Side-chain replacements in a nanobody directed at a Cro/Cl family regulator

The target was a Cro/Cl family transcriptional regulator from an Actinomycetota bacterium.

Target sequence: MNLAACVNGARRDESVARLRRALAIRAMAANGMSQQAIARELGVSQPAVSQALAASARVSGLDLELVLEAVSPVLKVVAEQRGFSDLAVFGSVARGEAGPESDVDLIVRPPSDAQIADMVSLAQIFSEIVGRHVDVISYGALKEGVDDDIRSEMVRL

Starting nanobody, numbered sequentially along the chain: QVQLVESGGGLVQAGGSLRLSCAASGSDFDVQPMGWYRQAPGKQREVVATSNDDGITRYADSVKGRFTISRDNDKNTVDLQMNNLKPEDTADYYCRAAIRPPGRFPRFYWGQGTQVTVSS

Predicted complex (target, then binder):
Amino acid sequence: MNLAACVNGARRDESVARLRRALAIRAMAANGMSQQAIARELGVSQPAVSQALAASARVSGLDLELVLEAVSPVLKVVAEQRGFSDLAVFGSVARGEAGPESDVDLIVRPPSDAQIADMVSLAQIFSEIVGRHVDVISYGALKEGVDDDIRSEMVRL
Amino acid sequence: QVQLVESGGGLVQAGGSLRLSCAASGSDFDVQPMGWYRQAPGKQREVVATSNDDGITRYADSVKGRFTISRDNDKNTVDLQMNNLKPEDTADYYCRAAIRPPGRFPRFYWGQGTQVTVSS
Repeated sequence: MNLAACVNGARRDESVARLRRALAIRAMAANGMSQQAIARELGVSQPAVSQALAASARVSGLDLELVLEAVSPVLKVVAEQRGFSDLAVFGSVARGEAGPESDVDLIVRPPSDAQIADMVSLAQIFSEIVGRHVDVISYGALKEGVDDDIRSEMVRL
Repeated sequence: QVQLVESGGGLVQAGGSLRLSCAASGSDFDVQPMGWYRQAPGKQREVVATSNDDGITRYADSVKGRFTISRDNDKNTVDLQMNNLKPEDTADYYCRAAIRPPGRFPRFYWGQGTQVTVSS
């Protein structure tokens, strides 16, 4: 590794962190917090919250691999708060085939008492946070031999 | 400082064989799916073969029966044995892996590529 590579790595880390902060704020809003409540919780001004939310609206068009790196910890927290675990990504982004309009495909382990509505609700809030369509399936929906493509490509977050 | 290093490309006559190798440098990393992709001049990059850390493999239809992917989890290497090569296999071949460094989140890495040319 040379010094230029160190600089470029640091620049990527800054981009990911900045995006993650904006997406985490978007997650707070998607969970129903007002901008005033978010500002109070974070100890920042309400205009700073509004500006972060406006900046996160520009997620479409970004490299989806970068977006997933940034948003993964945010989605894990949201899933865990709802009793879901073992979040993973599959589909075109996992396969290295994602384009500008690709969906995000996720798999989760639901709590034992989860209903279909809980899965639908999780997919909806994930889509709000990511700013793109997010499909969510459960590990229980995978069948051996039939869904080996998903098992072979998935990346645990 | 994760790097994917490819080797094994070259010029071969139709019907011949080549073996590509890719190594993920570094230690203490959780290396998940690894795979080989290719891009021919004027075409989009396409998947050739993948192998996850549980040994589940997947192949493009165009290479089934001719190519074999194999993986060594101790060395974090993935090899592609290419037999009965055809001129249409001519492309730049790229290694890709999803890798999680300790205490961090996964990131996708691509190698620099190795050229395979199959002459008729």

All structures and changes in binding described here were computed predictions, not measurements.

The first design carried F108V in the binder's CDR3, where the phenylalanine had rested against target residues E65, A94 and V155. The replacement yielded a binder predicted to grip the target less firmly than the starting nanobody, which remained the working design. Valine lay against target R95 and G96 instead, and binder Y37 lost its hydrogen bond to the R95 backbone as binder R96 gained one. Valine was probably too small for the space the ring had filled.

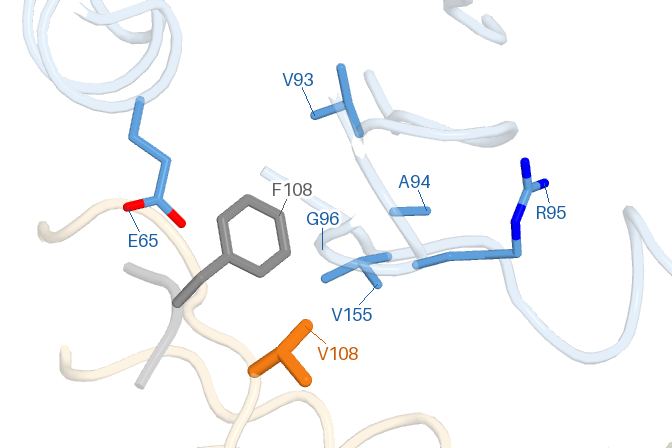
F108V beside target E65, A94, R95, G96 and V155, with the old side chain gray, the new one orange and target residues blue. Dashes in these pictures mark polar contacts in a single prediction; some don't hold up in repeat predictions, and the text doesn't count them.

Q32W replaced a CDR1 glutamine that lay against target V155 and R156 and hydrogen-bonded to the R156 backbone. The modelled interaction was severely undermined, and glutamine was retained. Tryptophan still touched both residues but made no backbone hydrogen bond, and binder D53 lost its salt bridge to R156. A bulky ring apparently could not stand in for a well-placed amide.

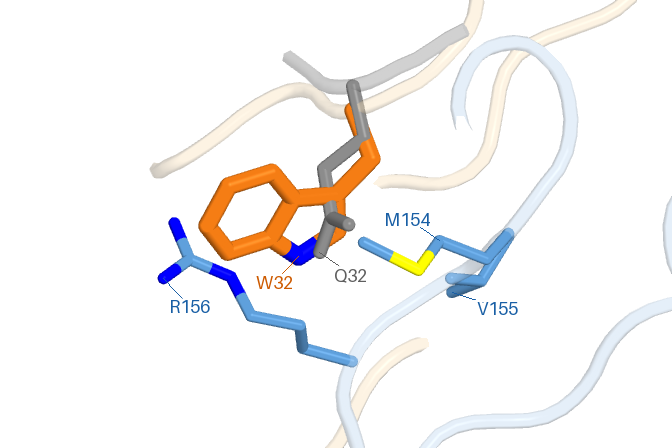
Q32W beside target M154, V155 and R156.

R100Q changed a CDR3 arginine that hydrogen-bonded to the backbone of target R156 and L157 while sitting near the positive charge of target K76. This left the predicted hold about as it was, and the replacement was not adopted. Glutamine only grazed R156. Relief from charge repulsion may have offset the lost hydrogen bonds.

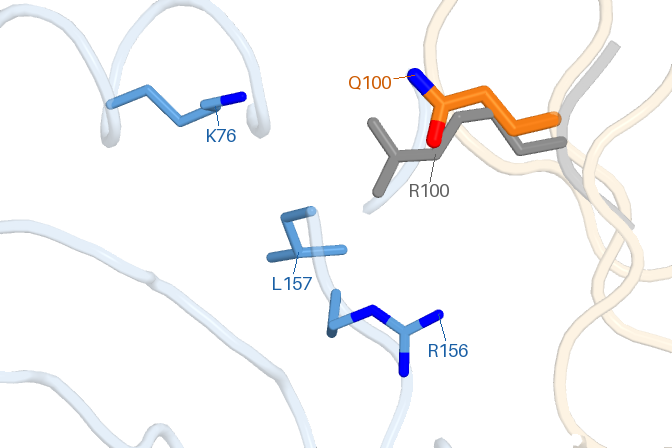
R100Q with target K76, R156 and L157.

Q32S returned to the CDR1 glutamine bonded to the backbone of target R156. The resulting binder was predicted to grip less firmly than the working design and was set aside. Serine scarcely reached target V155, and the salt bridge from binder D53 to R156 again disappeared. Polarity alone seemed insufficient without the length to reach the target's backbone.

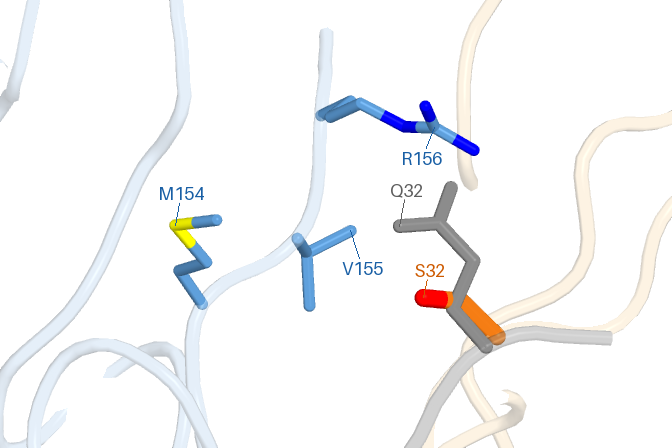
Q32S beside target M154, V155 and R156.

R104G/F105V altered adjacent CDR3 residues, an arginine that brushed target D13 and a phenylalanine that leaned on target P73. With this pair the computed interaction was reinforced, and it became the working design. Glycine made no lasting contact, while valine kept P73 and also met target E69. Smaller side chains may have let the loop settle against the target's helix, though neither replacement could be credited alone.

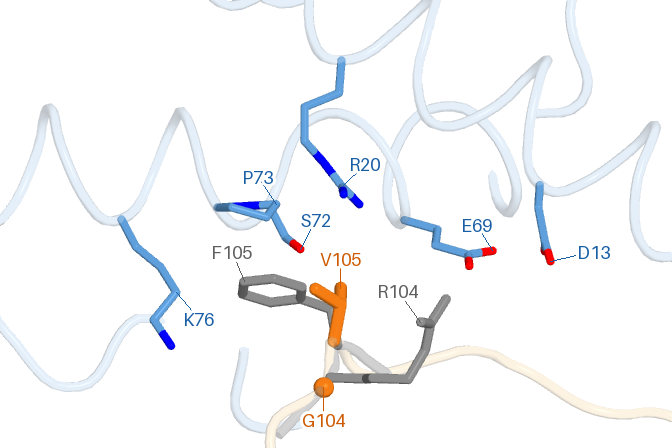
R104G/F105V with target D13, E69 and P73.

F108V was then made in the new working design, where the ring touched target E65, V93, A94 and V155. It left the predicted hold looser, so phenylalanine stayed. Valine found no stable partner, and binder R96 lost its salt bridge to E65 and its hydrogen bond to the V93 backbone. A larger side chain here probably both covered the target surface and supported the nearby arginine.

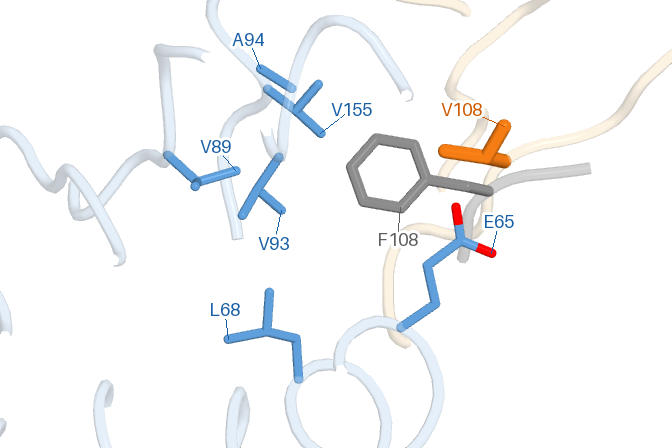
F108V among target E65, V93, A94 and V155.

P106F replaced a CDR3 proline that touched only target L157. It yielded a binder expected to grip more firmly than the working design, and it was carried forward. Phenylalanine reached target L68 and V155 as well as L157. These aliphatic side chains formed a hydrophobic patch, which the broad ring likely buried more fully than proline could.

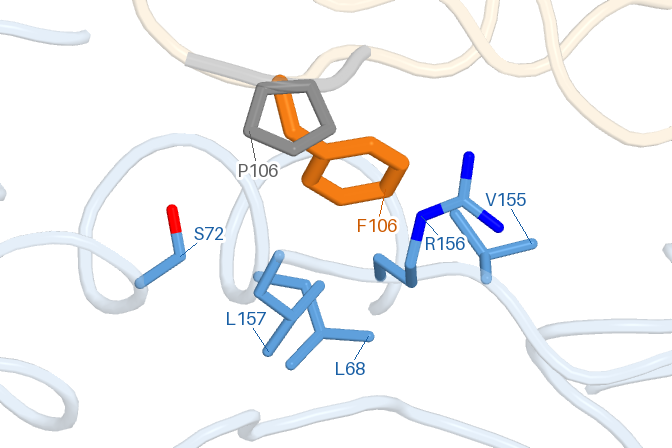
P106F with target L68, V155 and L157.

D30N/F106H changed both a CDR1 aspartate that paired with target R156 and the new phenylalanine lying on target L68, V155 and L157. Owing to these replacements the modelled interaction was undermined, and neither was kept. Asparagine made no persistent contact, whereas histidine touched the same residues as phenylalanine. The cost may have come from the missing salt bridge, from a more polar ring on a hydrophobic patch, or from both.

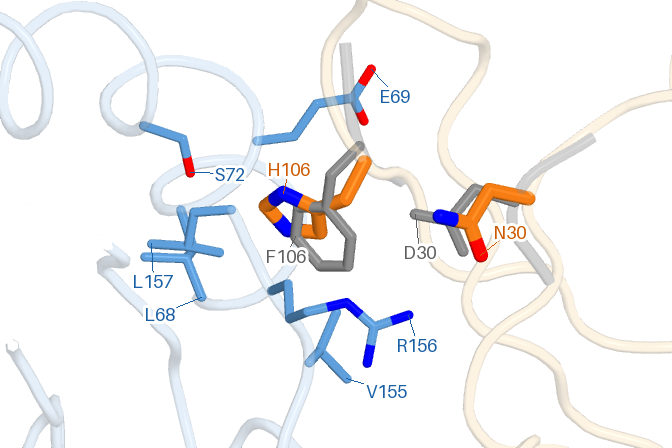
D30N/F106H with target L68, V155, R156 and L157.

P33L/D54G replaced a CDR1 proline resting on target V155 and a CDR2 aspartate with no regular partner on the target. The pair left the predicted hold tighter and entered the working design. Leucine touched target E153 as well as V155, and binder N52 gained a hydrogen bond to the backbone of target R151, while glycine remained out of contact. Leucine's longer reach offered a plausible explanation, although this design did not separate the two replacements.

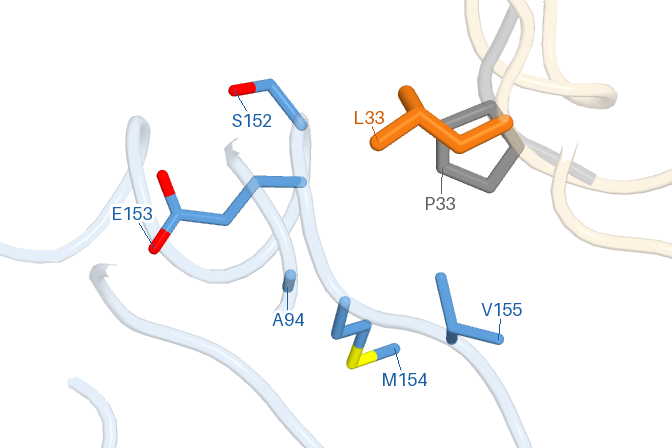
P33L beside target S152, E153 and V155.

F106Y added a hydroxyl to the CDR3 ring, which by then contacted target L68, S72, V155 and L157. This binder was predicted to grip about as firmly as the working design, which was kept. Tyrosine retained only L157, and the salt bridges from binder D30 to target R156 and from binder R58 to target D149 were lost. The contacts did not explain why so little changed overall.

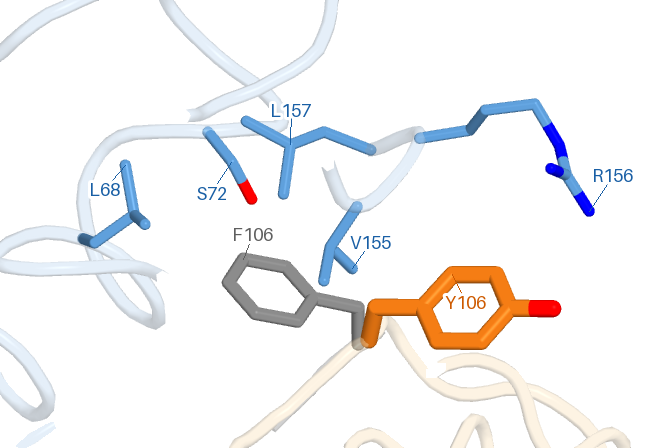
F106Y with target L68, S72, V155 and L157.

R100K exchanged the CDR3 arginine that bonded to the backbone of target L157 and lay near target K76. The computed interaction was essentially undisturbed, and arginine stayed. Lysine kept a positive charge near K76 but lost the hydrogen bond, which suggested, together with the glutamine result, that this position contributed little.

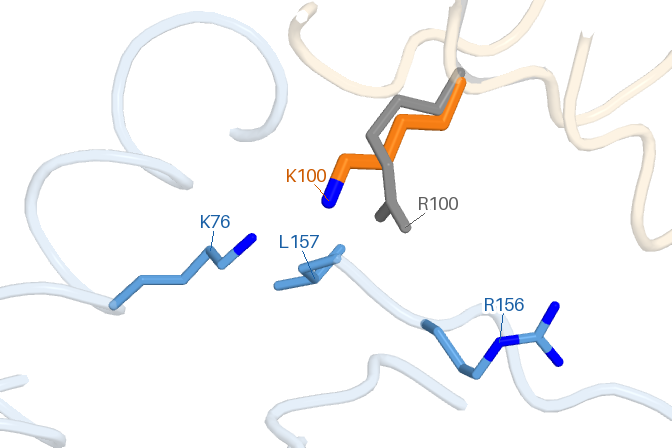
R100K with target K76, R156 and L157.

D53Q/R107Y replaced the CDR2 aspartate paired with target R156 and a CDR3 arginine that lay against target E69 and the like-charged R12. Together they left the predicted hold looser and were dropped. Glutamine hydrogen-bonded to R156, tyrosine touched only E69, and binder F108 lost contact with target V155. Removing charges that complemented R156 and E69 may have outweighed any relief near R12, but the share of each was unresolved.

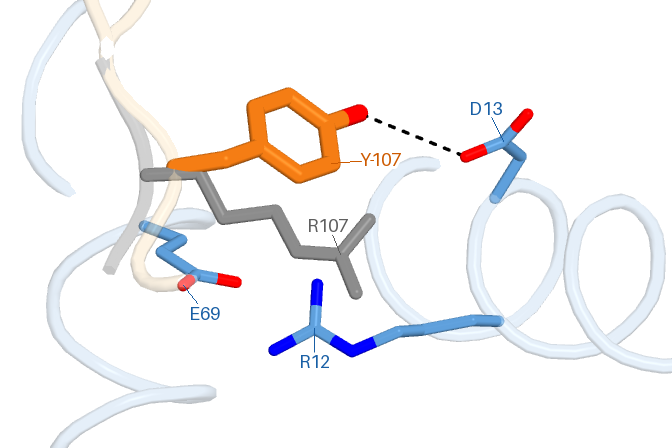
R107Y beside target R12, D13 and E69.

Q32A/I56F changed the CDR1 glutamine, now bonded to both the backbone and side chain of target R156, and a CDR2 isoleucine resting on target S152. The binder was predicted to grip less firmly than the working design and was not kept. Phenylalanine still met S152, but alanine hardly reached target V155, and binder D30 and D53 lost their salt bridges to R156. This resembled the other losses of Q32, suggesting that glutamine helped position R156, although I56F may also have contributed.

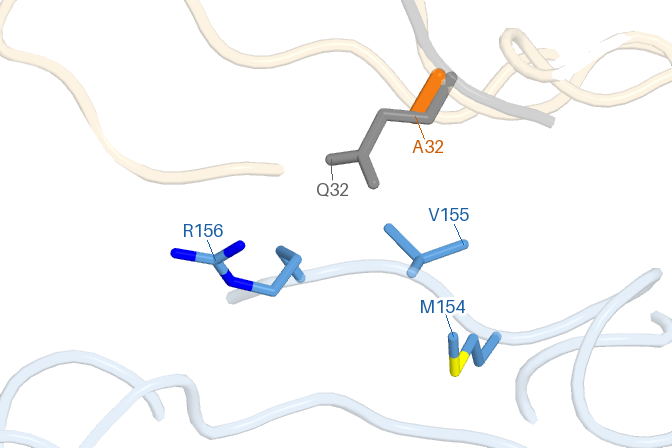
Q32A beside target M154, V155 and R156.

F108I placed isoleucine where the CDR3 ring touched target E65, V93, A94 and V155. The modelled interaction was largely undisturbed, and the working design kept phenylalanine. Of those partners isoleucine retained only E65, while binder Y37 gained contact with target G96. An aromatic ring thus seemed dispensable, and the small gain in bulk over valine may have sufficed to preserve the bonds made by binder R96.

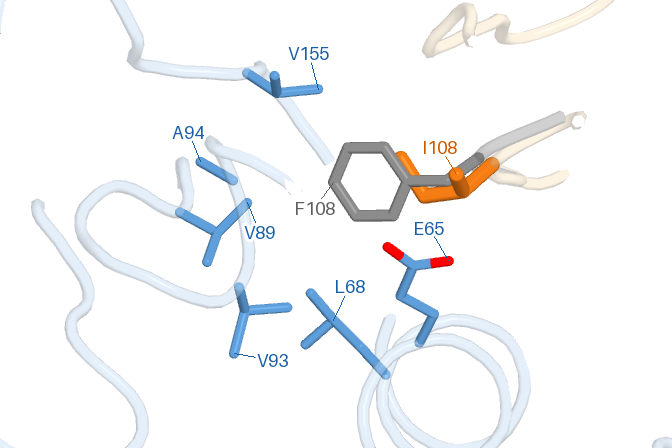
F108I among target E65, V93, A94 and V155.

R96K replaced the CDR3 arginine that formed a salt bridge with target E65, hydrogen-bonded to the backbone of target V93 and A94, and lay against target G96. It left the predicted hold looser, so arginine was retained. Lysine preserved the salt bridge alone, and binder R58 lost its pairing with target D149. Charge was apparently not enough, since arginine's guanidinium group can donate hydrogen bonds over a wider span than lysine's amine.

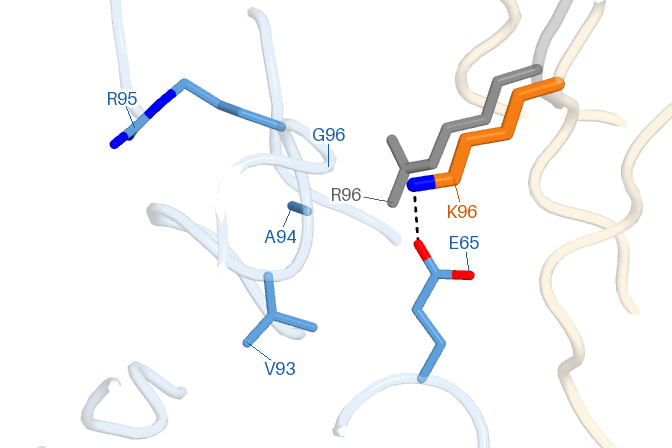
R96K with target E65, V93, A94 and G96.

F106Y/R107N altered the CDR3 phenylalanine on target L68, S72, V155 and L157 and the arginine beside target R12 and E69. With both replacements the computed interaction was undermined, and they were discarded. Tyrosine kept V155 and L157, asparagine hydrogen-bonded to E69, and binder D30 lost its salt bridge. Because F106Y alone had been tolerated, the likelier cause was the loss of the long, positive side chain near E69.

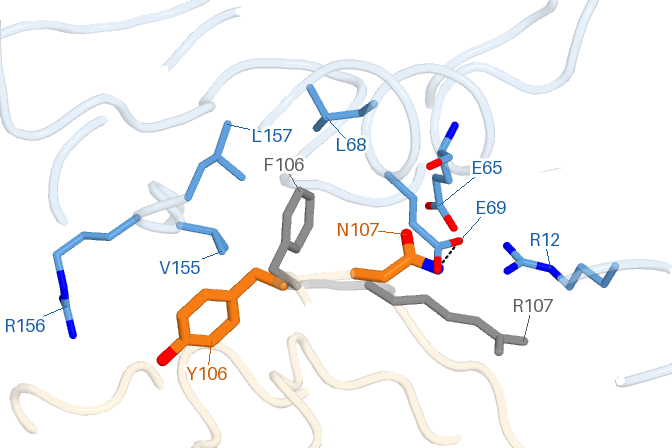
F106Y/R107N with target R12, L68, E69, V155 and L157.

D53L removed the CDR2 carboxylate that paired with target R156. It yielded a binder expected to grip about as firmly as the working design, and it was not adopted. Leucine made no sustained contact, so this salt bridge appeared dispensable. By inference, R107Y was the more probable source of the loss in D53Q/R107Y.

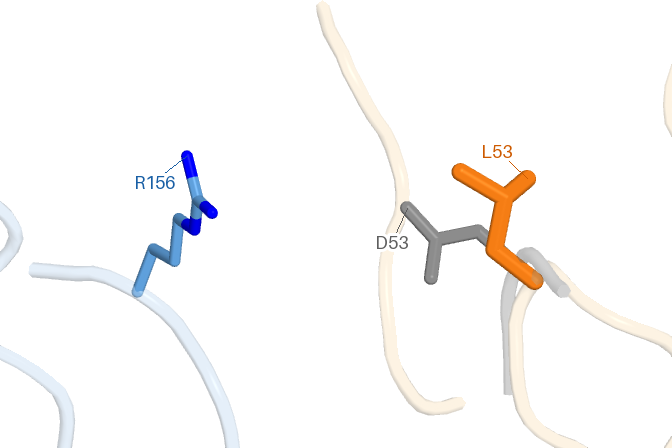
D53L beside target R156.

L33P restored proline in CDR1, where leucine touched target E153 and V155, while binder G54 stayed in place. The reversal undermined the modelled interaction, and leucine was kept. Proline met only V155, and hydrogen bonds from binder Q32 to the target R156 side chain and from binder N52 to the target R151 backbone were lost. This isolated a benefit of leucine, which probably seated neighbouring residues as well as adding contact of its own.

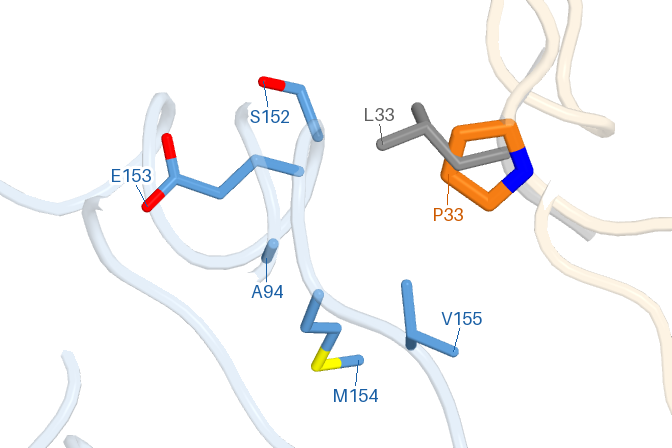
L33P beside target S152, E153 and V155.

The best design overall carried P33L/D54G/R104G/F105V/P106F. It was predicted to bind far better than the starting nanobody, and its interface was modelled with confidence.

Final sequence: QVQLVESGGGLVQAGGSLRLSCAASGSDFDVQLMGWYRQAPGKQREVVATSNDGGITRYADSVKGRFTISRDNDKNTVDLQMNNLKPEDTADYYCRAAIRPPGGVFRFYWGQGTQVTVSS

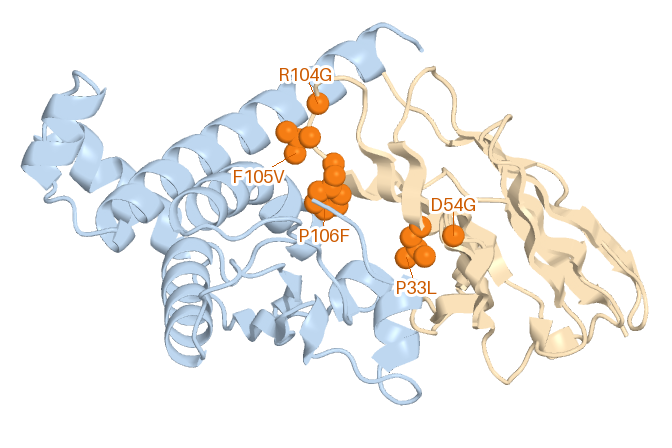
The whole final complex, with the target pale blue, the binder pale orange and the side chains that differ from the start as orange spheres.

Taken together, the predictions favored a binder that covered the hydrophobic surface around target L68, V155 and L157 while hydrogen-bonding to exposed backbone nearby. The cover came from leucine at binder position 33, phenylalanine or tyrosine at 106, and phenylalanine or isoleucine at 108. The principal polar anchors were binder Q32, whose amide reached target R156, and binder R96, which joined target E65 to the backbone of target V93 and A94. Glycine and valine at binder positions 104 and 105 were favored as a pair, and arginine at 107 seemed worth keeping near target E69, although it was never replaced alone.

The predictions disfavored tryptophan or short side chains at binder position 32, proline at 33 or 106, lysine at 96 and valine at 108, as well as histidine at 106 combined with asparagine at 30. Binder D53 and R100 tolerated the single replacements tried despite their polar contacts, so the modelled binding appeared to depend less on those contacts than on hydrophobic fit and the anchors at Q32 and R96.